Interviewer: What surface does this 65-residue minibinder cover on its target, a DUF7426 domain-containing protein from Rhodococcus?

The target sequence is: MATELDDLSLHLDPSLYLPIRGTVYEITAPTITEADRIRELIWAKPLGAEELHDEIVTMLGASHAKMAADGVLSPERDHAGMTALVHFGASAILGRAYWEFEHLASRIDIAALIAGLEKS

The binder starts as: NDDIEEEVEKLERLLMRYYRGYLKRAKEYLEENYDGEENEKMYKKVYKYFRKKARKFAKSFFKSQ

Designer: Its two helices cover a largely hydrophobic stretch of target helices and loops, from around Trp43, past Phe101, to Glu118. All structures and binding effects here are computed, not measured.

Interviewer: Take each design against the incumbent, the best so far. After changing the binder's glutamate 7 to leucine, does it attach better?

Designer: No, it is predicted to attach about as before. Either side chain, in the first helix, only grazes the target's Leu94, so added hydrophobicity probably has little to work with. Glu7 stays.

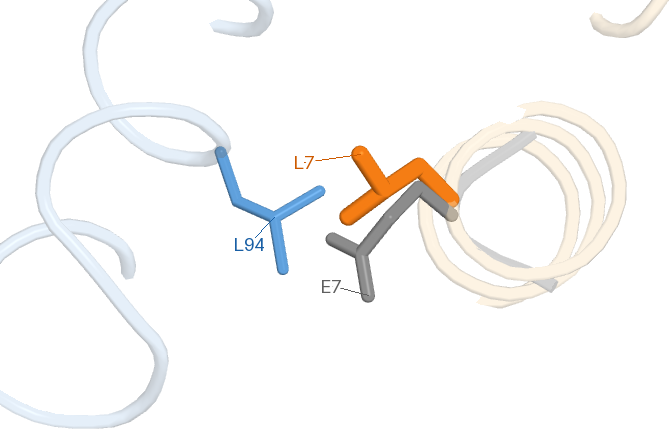
Glutamate 7 to leucine beside Leu94, with the old side chain gray, the new one orange and target residues blue. Each close-up shows one of several predicted models, with close polar atoms joined by dashes; the text counts only contacts that most of the models share.

Interviewer: How would phenylalanine 50 to leucine change engagement?

Designer: It weakens predicted engagement. From the second helix, Phe50 rests against the target's Ile108 and Leu113, while leucine meets Leu104 instead. The larger ring seems to fill this hydrophobic patch better, and it stays.

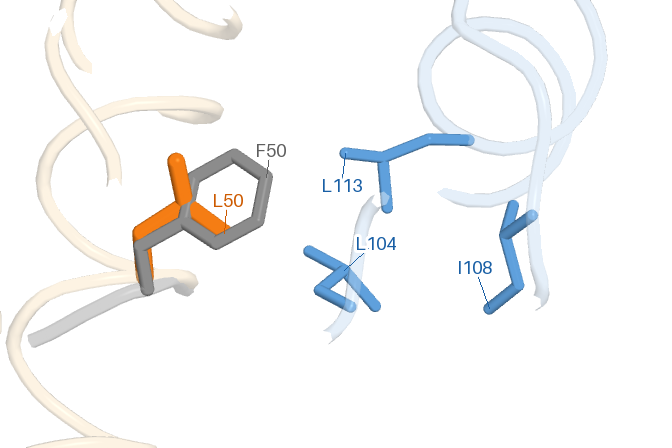
Phenylalanine 50 to leucine, with target Leu104, Ile108 and Leu113.

Interviewer: Does tyrosine 22 to phenylalanine make a weaker binder?

Designer: Yes, weaker in the model. Tyr22, in the first helix, hydrogen-bonds to the target backbone at Ala105, Ser106 and Arg107. Phenylalanine still lies against Ile108 and Ile110, but without the hydroxyl those bonds vanish, the likely cost. Tyrosine stays.

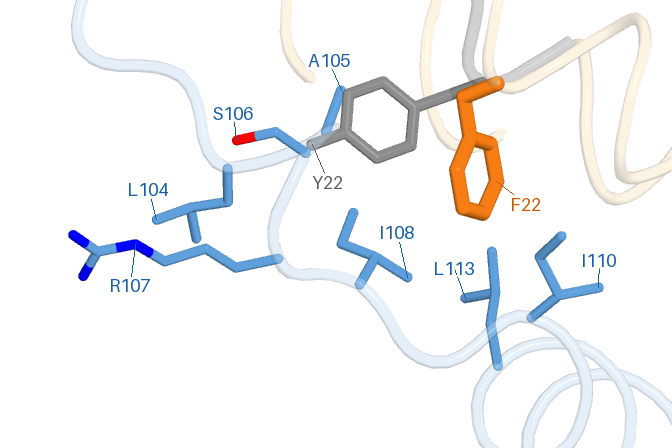
Tyrosine 22 to phenylalanine, with target Ala105, Ser106, Arg107, Ile108 and Ile110.

Interviewer: Is the arginine 20 to isoleucine design a poorer binder?

Designer: No, it is predicted to be equivalent. Both side chains reach from the first helix to the target's loop residue Pro46, so the charge appears dispensable. The incumbent stands.

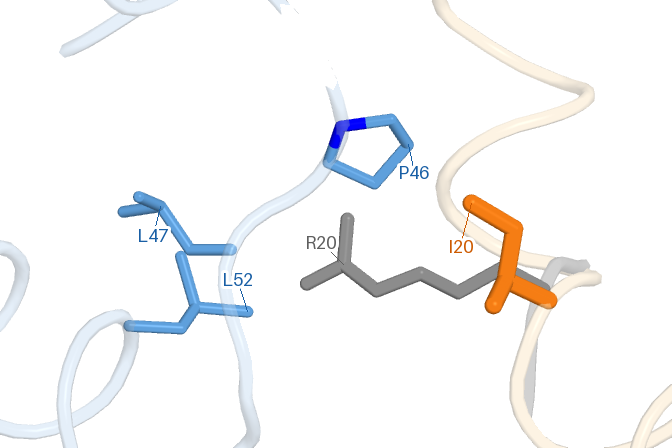
Arginine 20 to isoleucine, with target Pro46, Leu47 and Leu52.

Interviewer: Should arginine 20 to alanine be avoided?

Designer: No, it boosts predicted binding and becomes the incumbent. Alanine only brushes the target's Pro46, Leu47 and Gly48, but the binder's Arg17 gains contact with Pro46 and Met82 and a hydrogen bond to the Leu47 backbone. The benefit may come through that neighbor.

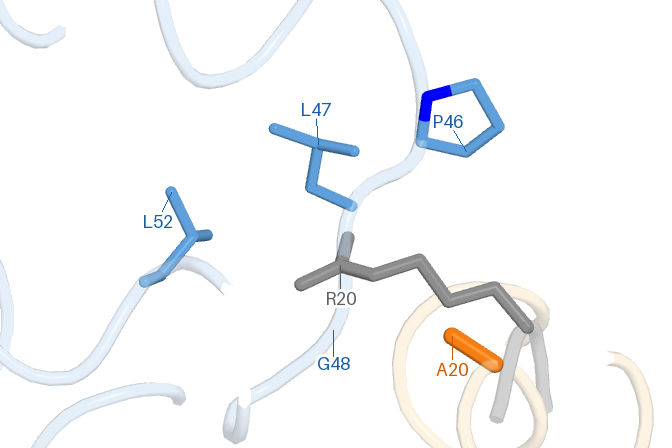
Arginine 20 to alanine, with target Pro46, Leu47 and Gly48.

Interviewer: Does the binder attach better with methionine 42 to threonine?

Designer: No, it is expected to attach less well. Met42, in the second helix, spans the target's Ile114, Leu117 and Glu118, whereas threonine reaches only Glu118. The binder's Tyr34 also loses its hydrogen bond to Glu118. Threonine is probably too short and polar here, so methionine stays.

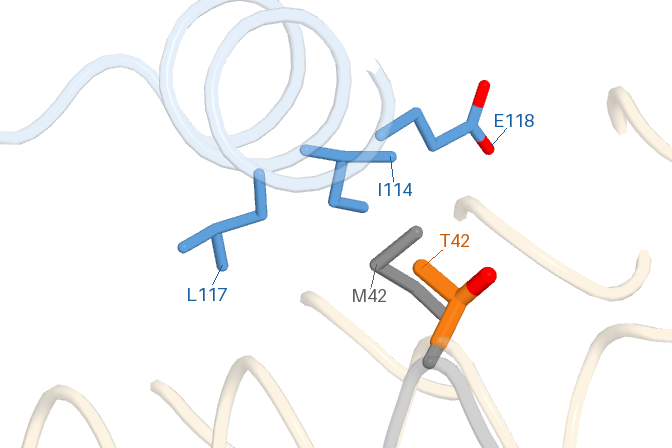
Methionine 42 to threonine, with target Ile114, Leu117 and Glu118.

Interviewer: How would tyrosine 34 to histidine, together with phenylalanine 57 to tryptophan, change engagement?

Designer: The pair weakens modelled engagement and is dropped. In the binder's loop, histidine keeps the hydrogen bond to the target's Glu118 but loses tyrosine's packing against Ile114 and Glu118. In the second helix, tryptophan meets Ala97, Glu100 and Phe101, as phenylalanine does. Neither substitution appears alone, so the blame can't be assigned.

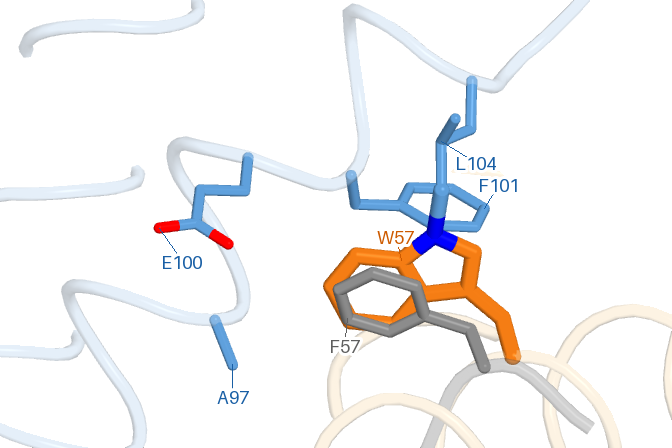
Phenylalanine 57 to tryptophan, with target Ala97, Glu100 and Phe101.

Interviewer: Does phenylalanine 61 to glutamate make a weaker binder?

Designer: Yes, far weaker by prediction. Phe61, late in the second helix, covers the target's Ile93 and Ala97. Glutamate forms a salt bridge with Arg96, but gives up Ile93 and sits near the negative Glu100. Lost hydrophobic contact and repulsion plausibly outweigh the bridge. Phenylalanine stays.

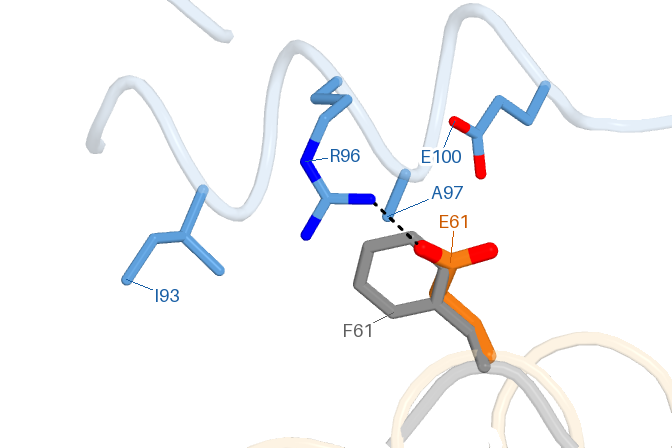
Phenylalanine 61 to glutamate, with target Ile93, Arg96, Ala97 and Glu100.

Interviewer: Is the arginine 17 to tyrosine design a poorer binder?

Designer: No, it is a better predicted binder and the new incumbent. At this first-helix position, tyrosine keeps arginine's hydrogen bonds to the target backbone at Leu41, Ile42 and Ala44, but loses those at Lys45 and Leu47. It still touches Ile42, Pro46 and Met82, and trades Leu47 for Leu52. An uncharged ring may suit these nonpolar surroundings better.

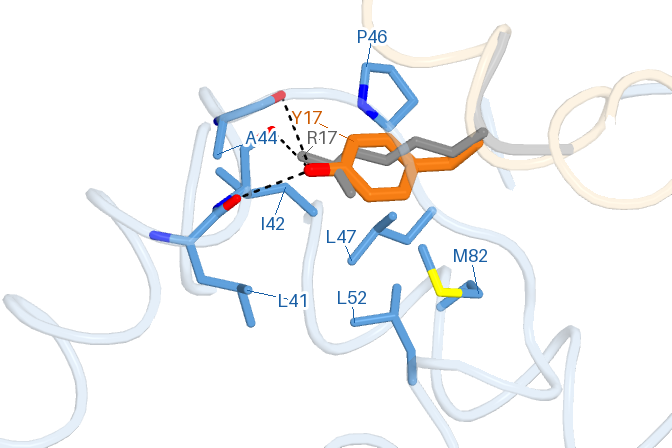
Arginine 17 to tyrosine, with target Leu41, Ile42, Ala44, Pro46, Leu52 and Met82.

Interviewer: Should tyrosine 18 to alanine be avoided?

Designer: Not necessarily; it is neutral in the model. Alanine still touches the target's Tyr98, Phe101 and His103, and the hydrogen bond to Tyr98 survives because it uses the binder's backbone. The ring seems to add little, though the incumbent stands.

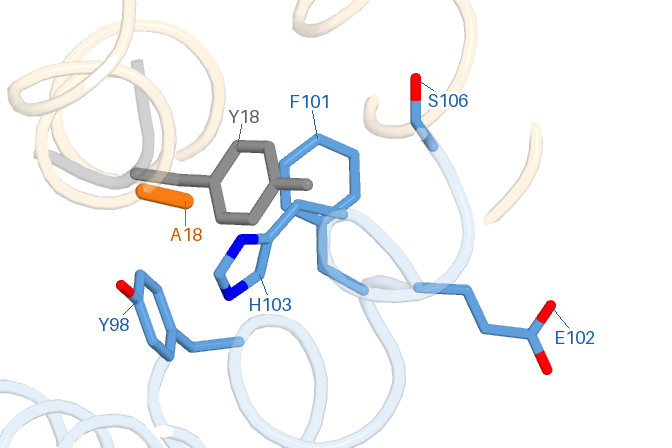
Tyrosine 18 to alanine, with target Tyr98, Phe101 and His103.

Interviewer: Does leucine 15 to isoleucine make it attach better?

Designer: No, it is predicted to attach less well. Leu15, in the first helix, contacts the target's Tyr98 and Phe101, and isoleucine keeps only Phe101. Branching closer to the backbone may spoil the fit despite the equal size. Leucine stays.

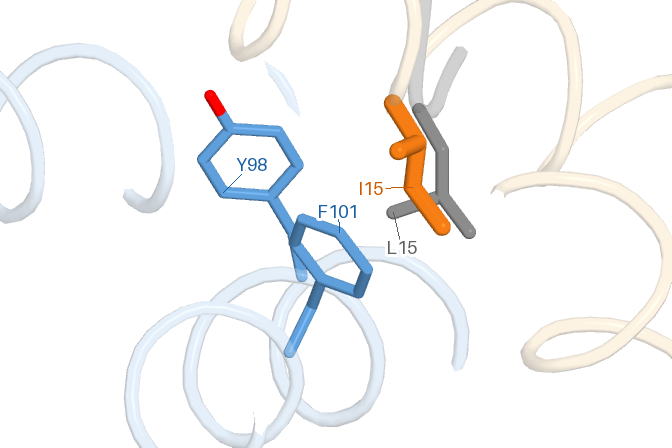
Leucine 15 to isoleucine, with target Tyr98 and Phe101.

Interviewer: How would tyrosine 18 to alanine, combined with alanine 20 to methionine, change engagement?

Designer: It strengthens predicted engagement, and both substitutions enter the incumbent. Ala18 keeps the target's Tyr98 and Phe101 but leaves His103. Met20 lies against Gly48, where alanine meets Pro46 and Leu47. The binder's Tyr17 trades its bonds to Leu41 and Ile42 for one to the Leu47 backbone. Since Ala18 alone is neutral, methionine seems to make the difference, at least alongside it. Smaller is therefore not always better at position 20.

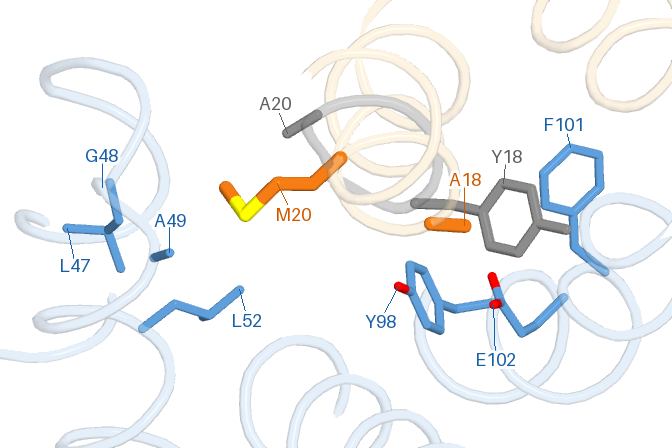
Tyrosine 18 to alanine and alanine 20 to methionine, with target Leu47, Gly48, Tyr98 and Phe101.

Interviewer: Does arginine 13 to tyrosine make a weaker binder?

Designer: No, predicted binding is unchanged. Both side chains lean from the first helix onto the target's Trp43. Tyrosine loses arginine's hydrogen bond to that residue's backbone, at no evident net cost. Arginine stays.

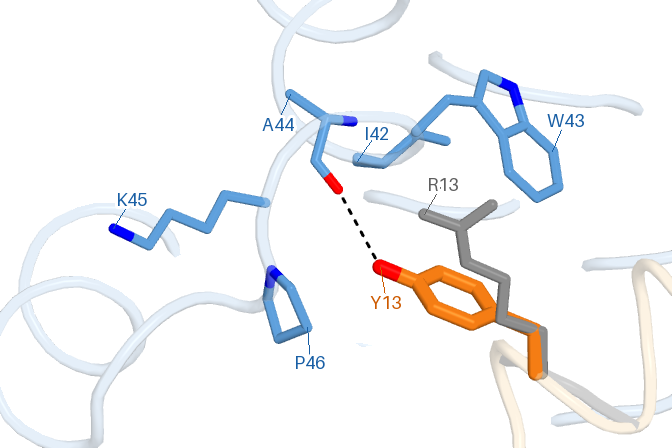
Arginine 13 to tyrosine, with target Trp43 and its neighbors.

Interviewer: Is the methionine 42 to leucine design a poorer binder?

Designer: No, an equivalent one in the model. Leucine loses the target's Ile114 but, unlike threonine, holds Leu117 as well as Glu118. A sizeable hydrophobic side chain seems sufficient. Methionine stays.

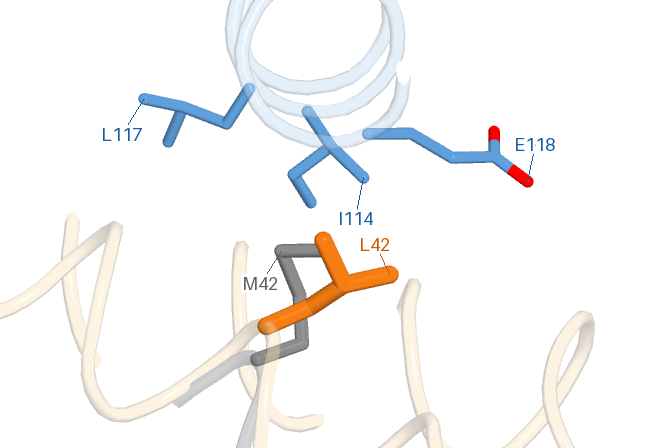
Methionine 42 to leucine, with target Ile114, Leu117 and Glu118.

Interviewer: Should lysine 10 to glutamate, paired with arginine 13 to tyrosine, be avoided?

Designer: Not necessarily; the pair is predicted to be neutral. Glu10 keeps lysine's contact with the target's Trp43 but loses Leu94. Tyr13 touches Trp43 and Pro46, again without the hydrogen bond. Positive charge seems inessential on this stretch of the first helix. The incumbent stands.

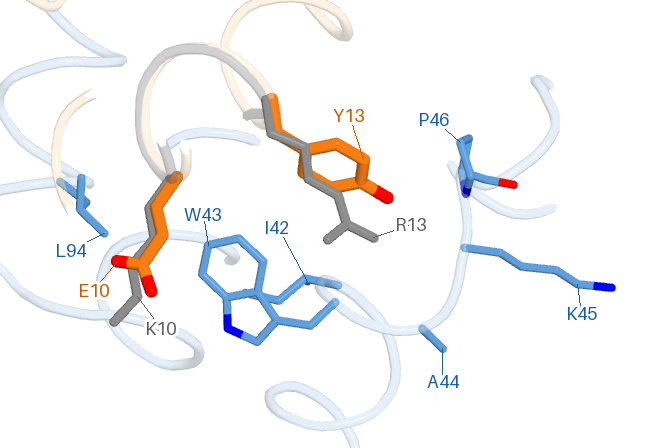
Lysine 10 to glutamate and arginine 13 to tyrosine, with target Trp43, Pro46 and Leu94.

Interviewer: Does the binder attach better after alanine 54 to glutamine?

Designer: No, it is expected to attach less well, so alanine stays. Either residue, in the second helix, scarcely reaches the target's Phe101. The binder's Phe50 loses Ile110, but the contacts offer no clear explanation.

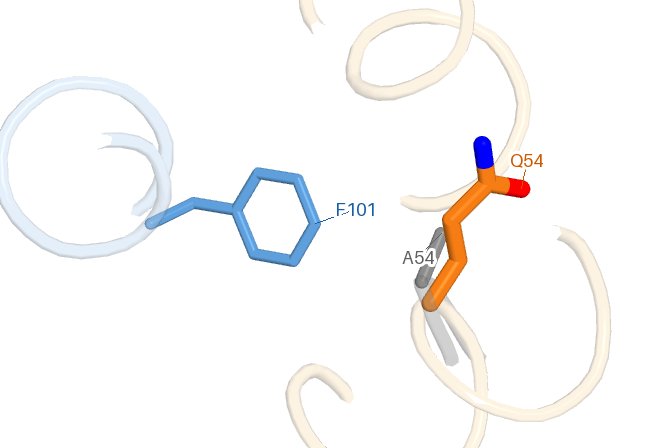
Alanine 54 to glutamine, with target Phe101.

Interviewer: Which design is best overall?

Designer: The one carrying arginine 17 to tyrosine, tyrosine 18 to alanine and arginine 20 to methionine. It is predicted to bind far better than the starting design, and its modelled interface is confident.

Its sequence is: NDDIEEEVEKLERLLMYAYMGYLKRAKEYLEENYDGEENEKMYKKVYKYFRKKARKFAKSFFKSQ

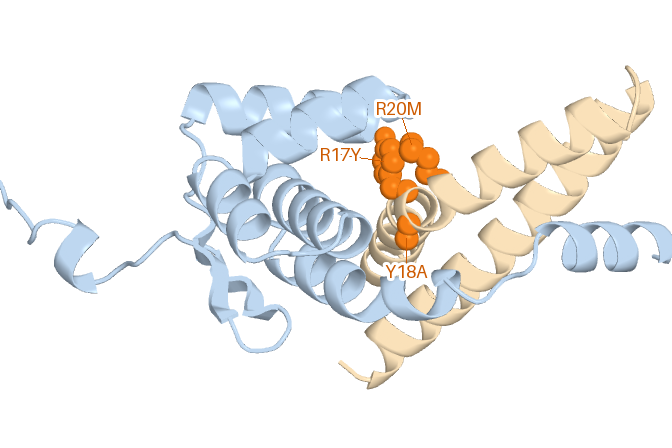
The final complex, with the target pale blue, the binder pale orange and side chains that differ from the start as orange spheres.

Interviewer: What does this target want from a binder?

Designer: The predictions favor well-fitted hydrophobic side chains: the binder's Leu15 against the target's Tyr98 and Phe101, Phe50 against Ile108 and Leu113, Phe61 over Ile93 and Ala97, and methionine or leucine at 42 beside Leu117. They also favor tyrosines that combine packing with hydrogen bonds to the target backbone, Tyr22 along Ala105 to Ile108 and Tyr17 by Leu47. Methionine suits position 20 when paired with alanine at 18, while positions 7, 10 and 13 tolerate the changes tried.

They argue against removing the hydroxyl at 22, isoleucine at 15, threonine at 42, leucine at 50, glutamine at 54, and histidine at 34 combined with tryptophan at 57. Most of all, they disfavor trading the ring at 61 for a negative charge, even one that gains a salt bridge.